# An Antibody Fv Against a FeoA Family Protein

The target was a FeoA family protein from Campylobacterales.

Target sequence: MTLDEIIPYKPAIIKEITASGILLQKLFDMGFIEGTSIKLIRHSPLKDPIEVELLSYHITLRVNEAKAVKVSYE

Starting Fv, with heavy (HC) and light (LC) chains each numbered sequentially: VH: EVQLVQSGAEVKKPGESLKISCKGSGYTFSYSPIGWVRQMPGKGLEWMGMISPGNSKAYYSEKFKVQVTISADKSISTAYLQWSSLKASDTAMYYCARKEFTPDGVSYYWGQGTLVTVSS VL: DIVMTQTPLSLSVTPGQPASISCRSSQSLVSSYGKALLHWYLQKPGQSPQLLIYEISNRASGVPDRFSGSGSGTDFTLKISRVEAEDVGVYYCMQEFGFTRTFGQGTKVEIK

Modelled complex:
Amino acid sequence: MTLDEIIPYKPAIIKEITASGILLQKLFDMGFIEGTSIKLIRHSPLKDPIEVELLSYHITLRVNEAKAVKVSYE
Amino acid sequence: EVQLVQSGAEVKKPGESLKISCKGSGYTFSYSPIGWVRQMPGKGLEWMGMISPGNSKAYYSEKFKVQVTISADKSISTAYLQWSSLKASDTAMYYCARKEFTPDGVSYYWGQGTLVTVSS
Amino acid sequence: DIVMTQTPLSLSVTPGQPASISCRSSQSLVSSYGKALLHWYLQKPGQSPQLLIYEISNRASGVPDRFSGSGSGTDFTLKISRVEAEDVGVYYCMQEFGFTRTFGQGTKVEIK
């Protein structure tokens, strides 16, 4: 499943980043790495963008950016 | 209930190696980083680094990057802090800690501390 | 490295009087990639640290409402409206951003 589809406040594990180019570099610079725990905090009222918690800080992502982050519950 | 239980106090000589442990229970170990904090006698708190157990990647403060090794064993829900060669200046209390953020607020769980004494 | 600077480093307070502790970061805790989380901890004598205030202004569970936090950018403040004997200890601010964490030096609060 992708990051935009997970249950809020339920931790998930990053399994794969399917982005390329500038988006891939942006995600790596922010700490999106396979095996890292991530948590969806909230959707905006219009369901785009989303807020996530990664390594104790909060990041806002567009839904299309979040779809490049494959996750699973363990 | 969430608990972090640390290994017992250590008395060591300079030059000896040491590995202390922090065992987590009451939560899924892979879901939370475990941090290590040093407190030298009579001094303040110093963040040493953390490990993300899901990817086994350790992240260090610049001061401690070459002084210690942080590791974890997911199969026994245990994080480690390790020195290859202790110095007298490593005498301190060492805490492990983890954070949990929920809609009800933030909880921060600390181990009981491990006192390490290094003296000739 | 984000440096956190606390003032004062020591504070002697008459019971029932207010206290205020400042924490300043060497750079903004908000960036184009996200924002750092700023917290306040109390370490009572002989104890592990305990969380008082998370994310600038939210009281942790069980923390009395005489404790409050405020601030933004680089300047943050912890206030105790009426200091009680049980409030003795060392207060720390801490930032959490990405891969790094930093404590302030601590502020020792004593009753005089």
């Amino acid at each position: 499943m992708t990051l935009d589809e997970i249950i809020p406040y339920k931790p998930a594990i990053i399994k794969e980043i399917t982005a390329s180019g500038i988006l891939l570099q942006k995600l790596f610079d922010m700490g999106f790495i396979e095996g890292t725990s991530i948590k969806l905090i909230r959707h905006s009222p219009l369901k785009d963008p989303i807020e996530v918690e990664l390594l104790s800080y909060h990041i806002t992502l567009r839904v299309n950016e979040a779809k490049a982050v494959k996750v699973s519950y363990e | 209930e969430v608990q972090l239980v640390q290994s017992g106090a250590e008395v060591k000589k300079p030059g000896e190696s040491l590995k202390i442990s922090c065992k987590g229970s009451g939560y899924t170990f892979s879901y939370s980083p475990i941090g290590w904090v040093r407190q030298m006698p009579g001094k303040g708190l110093e963040w040493m680094g953390m490990i993300s157990p899901g990817n086994s990647k350790a992240y260090y403060s610049e001061k401690f990057k070459v002084q210690v090794t942080i590791s974890a064993d997911k199969s026994i829900s245990t994080a480690y802090l390790q020195w290859s060669s202790l110095k007298a200046s490593d005498t301190a209390m060492y805490y492990c800690a983890r954070k949990e953020f929920t809609p009800d607020g933030v909880s921060y769980y600390w181990g009981q501390g491990t006192l390490v004494t290094v003296s000739s | 490295d984000i440096v956190m600077t606390q003032t004062p480093l020591s504070l002697s307070v008459t019971p029932g009087q207010p206290a205020s502790i400042s924490c300043r970061s060497s750079q903004s805790l908000v960036s184009s990639y996200g924002k750092a989380l700023l917290h306040w901890y109390l370490q009572k004598p002989g104890q592990s640290p305990q969380l008082l205030i998370y994310e600038i202004s939210n009281r942790a569970s069980g923390v009395p409402d005489r404790f409050s936090g405020s601030g933004s950018g680089t300047d943050f403040t912890l206030k105790i409206s009426r200091v009680e004997a049980e409030d003795v200890g060392v207060y720390y601010c801490m930032q959490e951003f990405g891969f790094t964490r930093t404590f302030g030096q601590g502020t020792k609060v004593e009753i005089k």

All structures and outcomes here were computed, and none was confirmed by experiment.

## Step 1: HC G54Y/LC R101T

Once HC G54Y/LC R101T was introduced, the predicted interaction weakened, and the starting design remained the template. HC G54 had grazed target G35, and LC R101 had hydrogen-bonded to the backbone of target L55. The variant could not be placed reliably, so its contacts offered no way to apportion the loss.

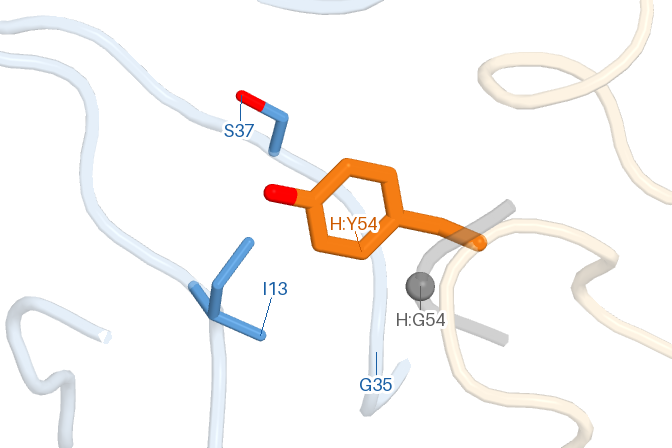
HC G54Y near target I13, G35 and S37, with the old side chain in gray, the new in orange and target residues in blue. Dashes in these pictures mark polar contacts in a single prediction; the description keeps to bonds found in a majority of the models.

## Step 2: HC Y31F/T102D

Relative to the template, HC Y31F/T102D greatly reduced predicted binding and was dropped. HC Y31, in CDR-H1, had rested against target P11, I13 and E74 and hydrogen-bonded to the E74 backbone, while HC T102 had brushed target Y9. Removing the tyrosine hydroxyl or adding a charge could have been costly, but the variant's pose was too uncertain to tell.

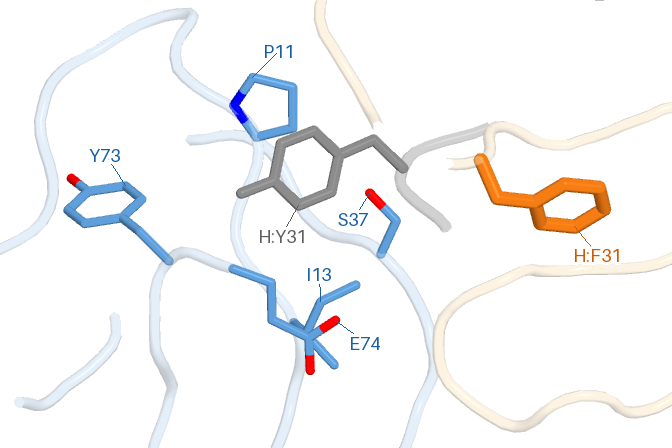
HC Y31F, laid onto the earlier design's pose, beside target P11, I13, S37 and E74.

## Step 3: HC S32Y/LC G34V

The verdict on HC S32Y/LC G34V was much better predicted binding, and the pair became the template. HC S32 had lacked a stable partner, whereas the tyrosine lightly touched target P11 and K39. In CDR-L1, valine replaced glycine's marginal contact with target H58 by packing against target Y57. Neighboring LC Y33 gained packing against target L61 and E65 and a hydrogen bond to E65. Either edit could have seated its loop better.

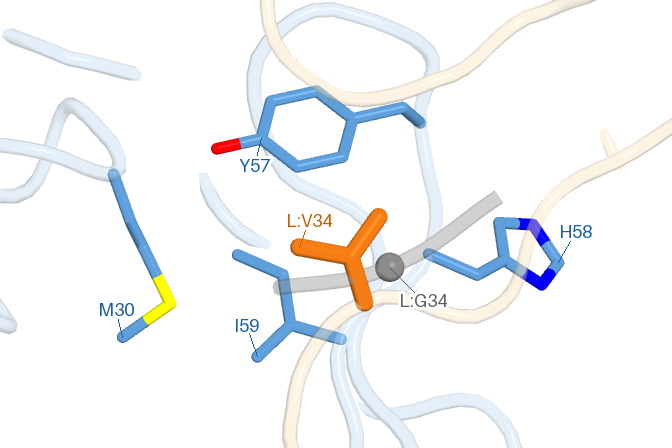
LC G34V with target M30, Y57, H58 and I59.

## Step 4: LC V34K

Judged against the template, LC V34K conferred no clear change in modelled binding, and valine stayed. Lysine also lay against target Y57, presumably through its aliphatic stem. LC Y33 lost its packing with target E65, and LC E55 approached the like-charged target E51, without evident net cost.

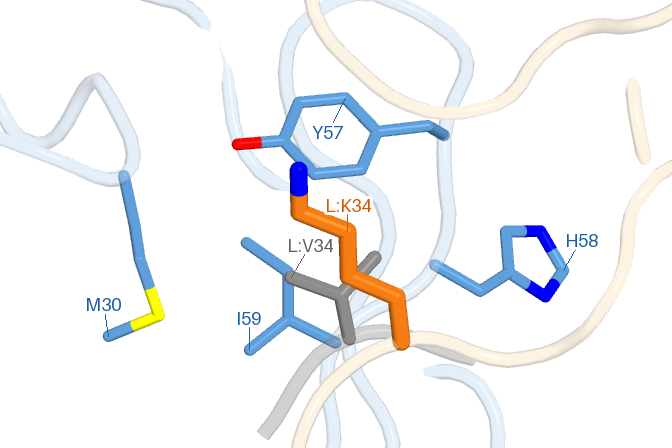
LC V34K with target M30, Y57, H58 and I59.

## Step 5: LC G98P

For LC G98P, the prediction was essentially unchanged affinity. Glycine in CDR-L3 had skimmed target Y57, whereas proline packed against both M30 and Y57. HC E100 also gained a salt bridge to target K39. The extra contacts brought no clear advantage, and glycine was kept.

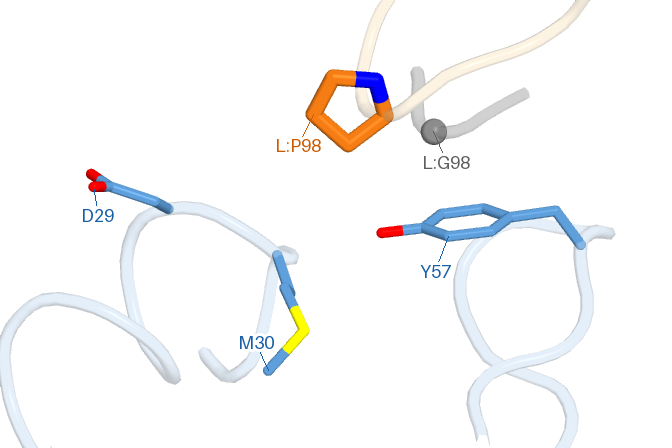
LC G98P beside target D29, M30 and Y57.

## Step 6: LC R101T

With LC R101T introduced alone, the modelled interaction persisted much as before, and arginine was retained. Its hydrogen bond to the target L55 backbone gave way to a faint contact with S56. This tolerance pointed to HC G54Y as the likelier liability in step 1, perhaps through crowding near target G35, although the template had since changed.

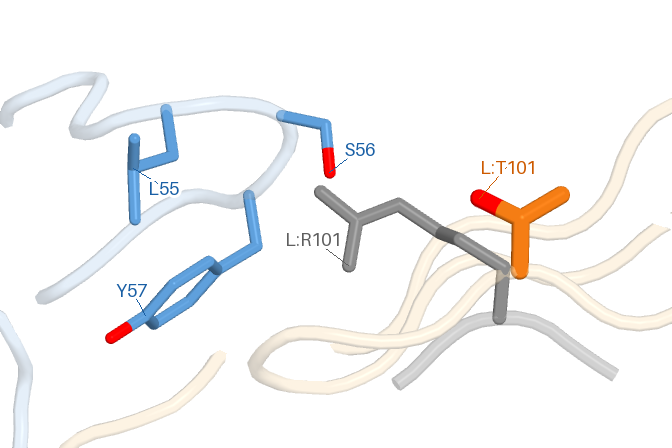
LC R101T beside target L55, S56 and Y57.

## Step 7: LC F99M

The LC F99M edit improved predicted binding and was carried forward. Phenylalanine had contacted target D29, M30, G31, L55 and Y57, while methionine kept only the hydrophobic partners M30, L55 and Y57. A flexible chain may have fitted this patch more comfortably than a rigid ring.

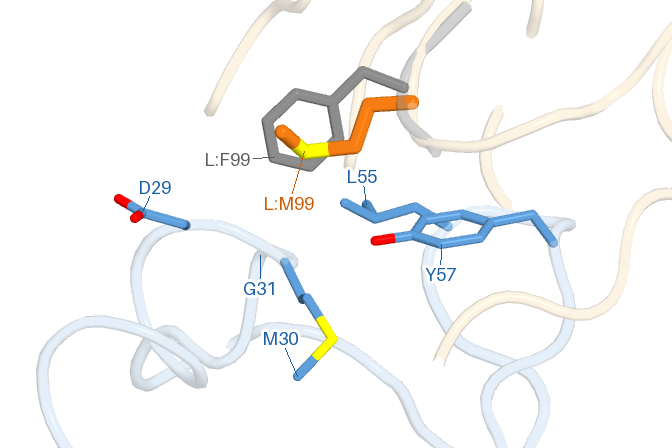
LC F99M among target D29, M30, G31, L55 and Y57.

## Step 8: LC Y33F

The upshot of LC Y33F was that computed binding was largely unaffected, so the template stood. Tyrosine had hydrogen-bonded to target K26 and E65 and packed against both, as well as M30 and L61. Phenylalanine retained only the K26 packing and a main-chain hydrogen bond with target T60, suggesting that the hydroxyl contributed little overall.

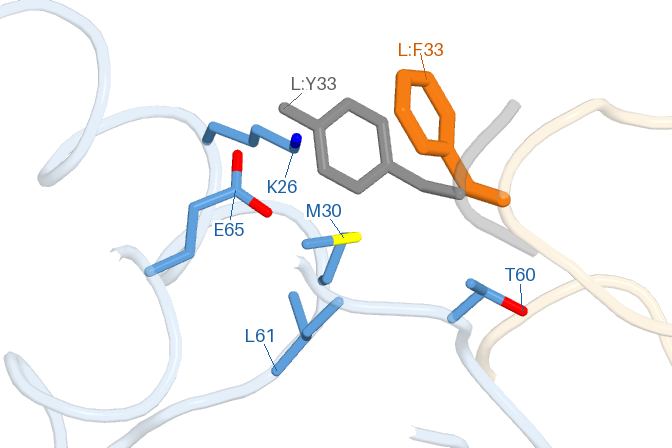
LC Y33F with target K26, M30, T60, L61 and E65.

## Step 9: HC P33L

Compared with the template, HC P33L conferred diminished predicted binding and was set aside. Proline had rested on target L55, and leucine reached S56 as well. However, HC M50 lost its packing with target L55, LC Y33 with target L61, and LC M99 with target M30. The larger, less constrained residue may have disturbed the fit of both chains.

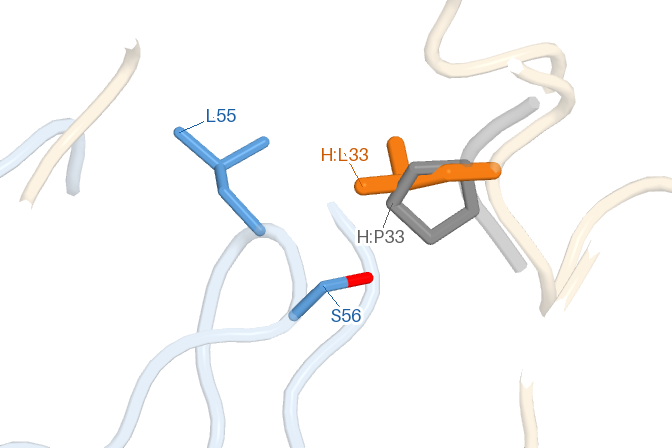
HC P33L beside target L55 and S56.

## Step 10: HC F101Y/LC K35Q

For HC F101Y/LC K35Q, the predicted outcome was no real change in affinity, and neither edit was kept. The CDR-H3 ring exchanged target E53 for Y9 and I41, retaining its H58 contact and its backbone hydrogen bond to K39. LC Q35 gave up lysine's salt bridge to target E51 but escaped the like charge of R42, hydrogen-bonded to T60 and preserved the main-chain bond with H58. Gains and losses may have cancelled.

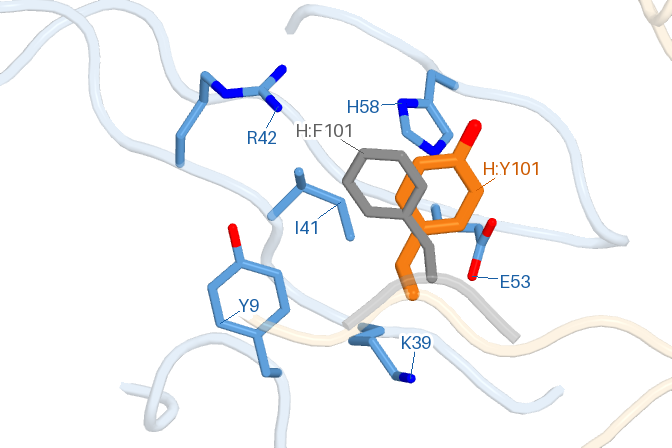
HC F101Y among target Y9, K39, I41, E53 and H58.

## Step 11: HC Y32A

Once HC Y32A was made, the predicted interaction weakened, so tyrosine stayed. Alanine lost the light contacts with target P11 and K39, and the pose shifted. HC Y31 lost its packing with target I13 and its backbone bond to S37, while HC N55 changed partners and HC Y59 gained a hydrogen bond to target T36. HC Y32 thus seemed to help position the binder, and probably contributed to the gain in step 3.

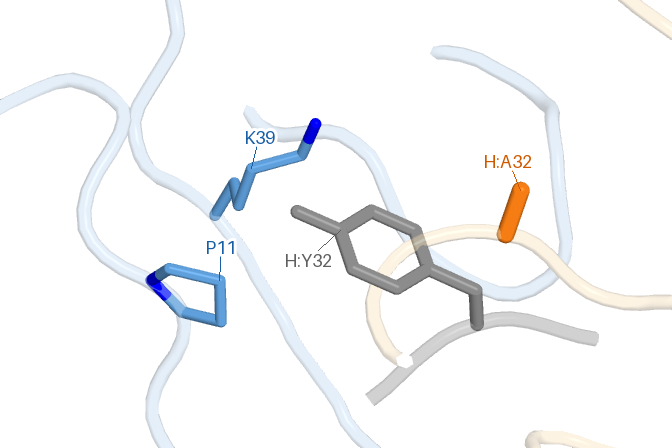
HC Y32A near target P11 and K39.

## Step 12: HC P33L/LC S32H

The verdict on HC P33L/LC S32H was poorer predicted binding, and the template held. Leucine again added target S56 to the L55 contact, while histidine lost serine's slight touch on target T60. HC M50 once more left target L55, and LC Y33 lost its packing with target L61 and its bond to E65. The resemblance to step 9 suggested that leucine was enough to explain the decline.

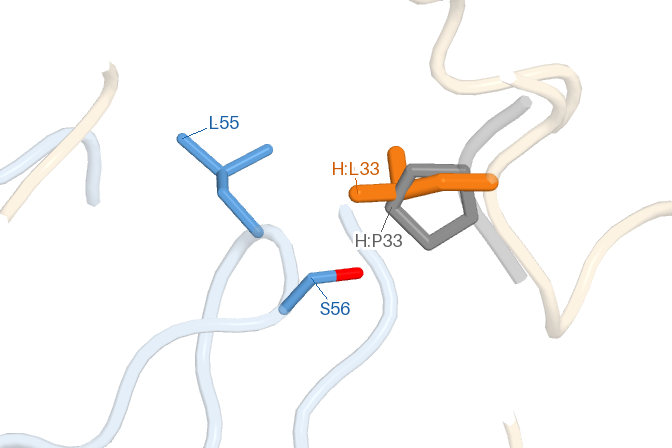
HC P33L, from the paired variant, with target L55 and S56.

## Step 13: LC K35R/L37Y

Set against the template, LC K35R/L37Y conferred no appreciable change in expected binding and was not adopted. Arginine kept none of lysine's steady contacts, whether with target E51 and H58 or the unfavorable one with R42. Tyrosine only grazed target E51 and H58, where leucine had packed against H58. The thinner contacts did not explain the neutral result.

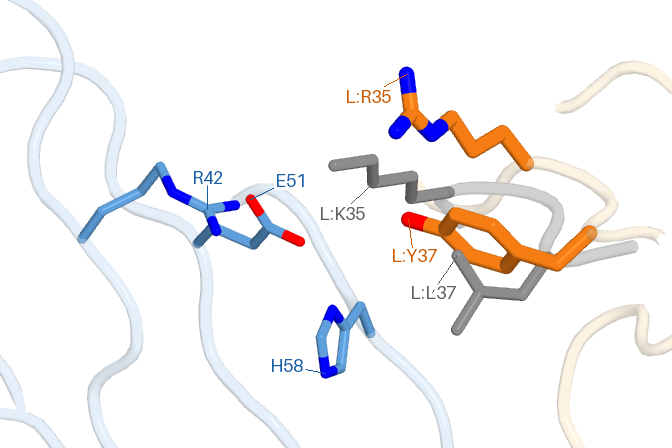
LC K35R/L37Y near target R42, E51 and H58.

## Step 14: HC Y32W

For HC Y32W, the prediction was a loss of affinity, and tyrosine was retained. Tryptophan packed against target P11 and K39, which tyrosine had only brushed, so the contacts alone did not account for the loss. With alanine also unfavorable, the site appeared to prefer tyrosine's particular size or its hydroxyl.

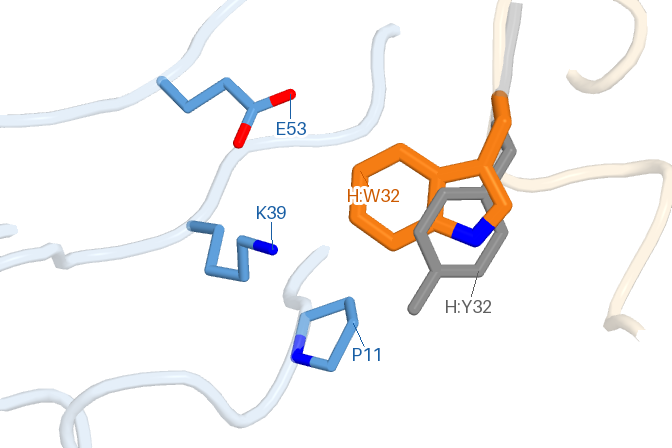
HC Y32W near target P11, K39 and E53.

## Step 15: LC Y33S

After LC Y33S was introduced, the computed interaction remained about the same, and the template was unchanged. Serine shed all of tyrosine's contacts with target K26, M30, L61 and E65, keeping only the main-chain bond with T60. As in step 8, a seemingly well-connected side chain appeared to add little.

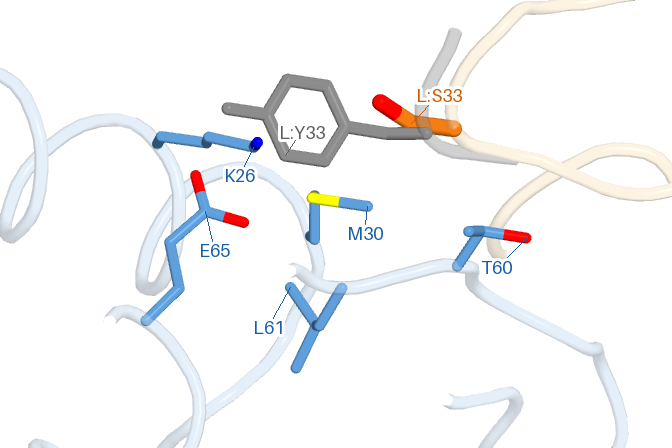
LC Y33S with target K26, M30, T60, L61 and E65.

## Step 16: LC G98V/R101S

The LC G98V/R101S pair did essentially nothing to predicted binding and was left behind. Valine packed against target Y57, which glycine had skimmed, and serine traded arginine's bond to the target L55 backbone for a glancing contact with S56. HC K99 gained a salt bridge to target E53 and LC E96 met target S56, possibly offsetting packing lost by LC V34 and LC M99.

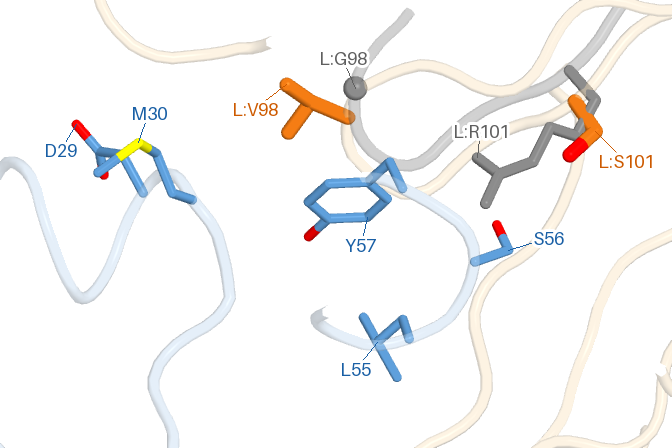
LC G98V/R101S beside target M30, L55, S56 and Y57.

## Step 17: HC F101T

The upshot of HC F101T was improved predicted binding, and it entered the template. Phenylalanine had lain against target E53 and H58. Threonine instead hydrogen-bonded to E53 and packed against target Y9, preserving the backbone bond to K39, while HC K99 formed a salt bridge with E53. A small hydroxyl-bearing residue probably suited this carboxylate better than a ring did. The salt bridge may not have sufficed alone, having appeared without net benefit in step 16.

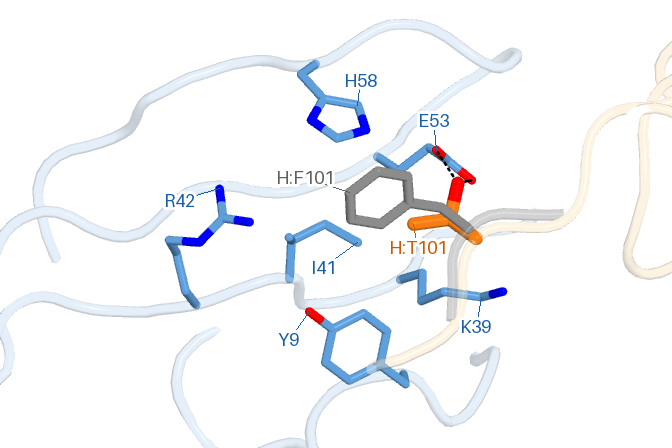
HC F101T among target Y9, K39, I41, E53 and H58.

## What the predictions favored

The best design combined HC S32Y/F101T with LC G34V/F99M. It had a confidently modelled interface and was predicted to bind far better than the start.

Final sequence: VH: EVQLVQSGAEVKKPGESLKISCKGSGYTFSYYPIGWVRQMPGKGLEWMGMISPGNSKAYYSEKFKVQVTISADKSISTAYLQWSSLKASDTAMYYCARKETTPDGVSYYWGQGTLVTVSS VL: DIVMTQTPLSLSVTPGQPASISCRSSQSLVSSYVKALLHWYLQKPGQSPQLLIYEISNRASGVPDRFSGSGSGTDFTLKISRVEAEDVGVYYCMQEFGMTRTFGQGTKVEIK

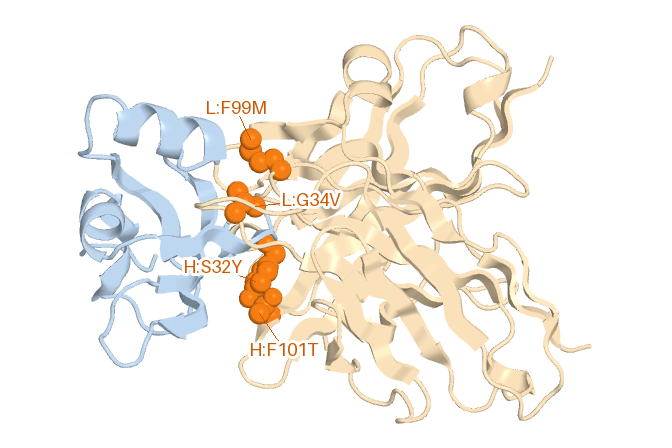
The whole final complex, with the target in pale blue, the binder in pale orange and side chains that differ from the start as orange spheres.

At target L55 and Y57, the predictions favored nonpolar packing of moderate bulk. HC P33, HC M50 and HC Y59 met L55, LC V34 met Y57, and LC M99 spanned both, outperforming phenylalanine. At target K39 and E53, they favored polar partners: a small hydrogen-bonding residue at HC 101, accompanied by salt bridges from HC K99 and HC E100.

Near target P11, tyrosine was preferred at HC 32 and, less certainly, at HC 31. CDR-L1 made main-chain bonds with target H58 and T60, but side-chain identity mattered less there: LC 33, 35 and 37 tolerated the replacements tried, and LC 34 accepted lysine for valine. LC 98 and 101 were similarly permissive.

The predictions argued against leucine at HC 33 and alanine or tryptophan at HC 32. They also cast suspicion on HC G54Y and HC Y31F/T102D, though these were tested only in paired edits. Overall, they favored side chains matched to the local shape and polarity over those that simply touched more of the target.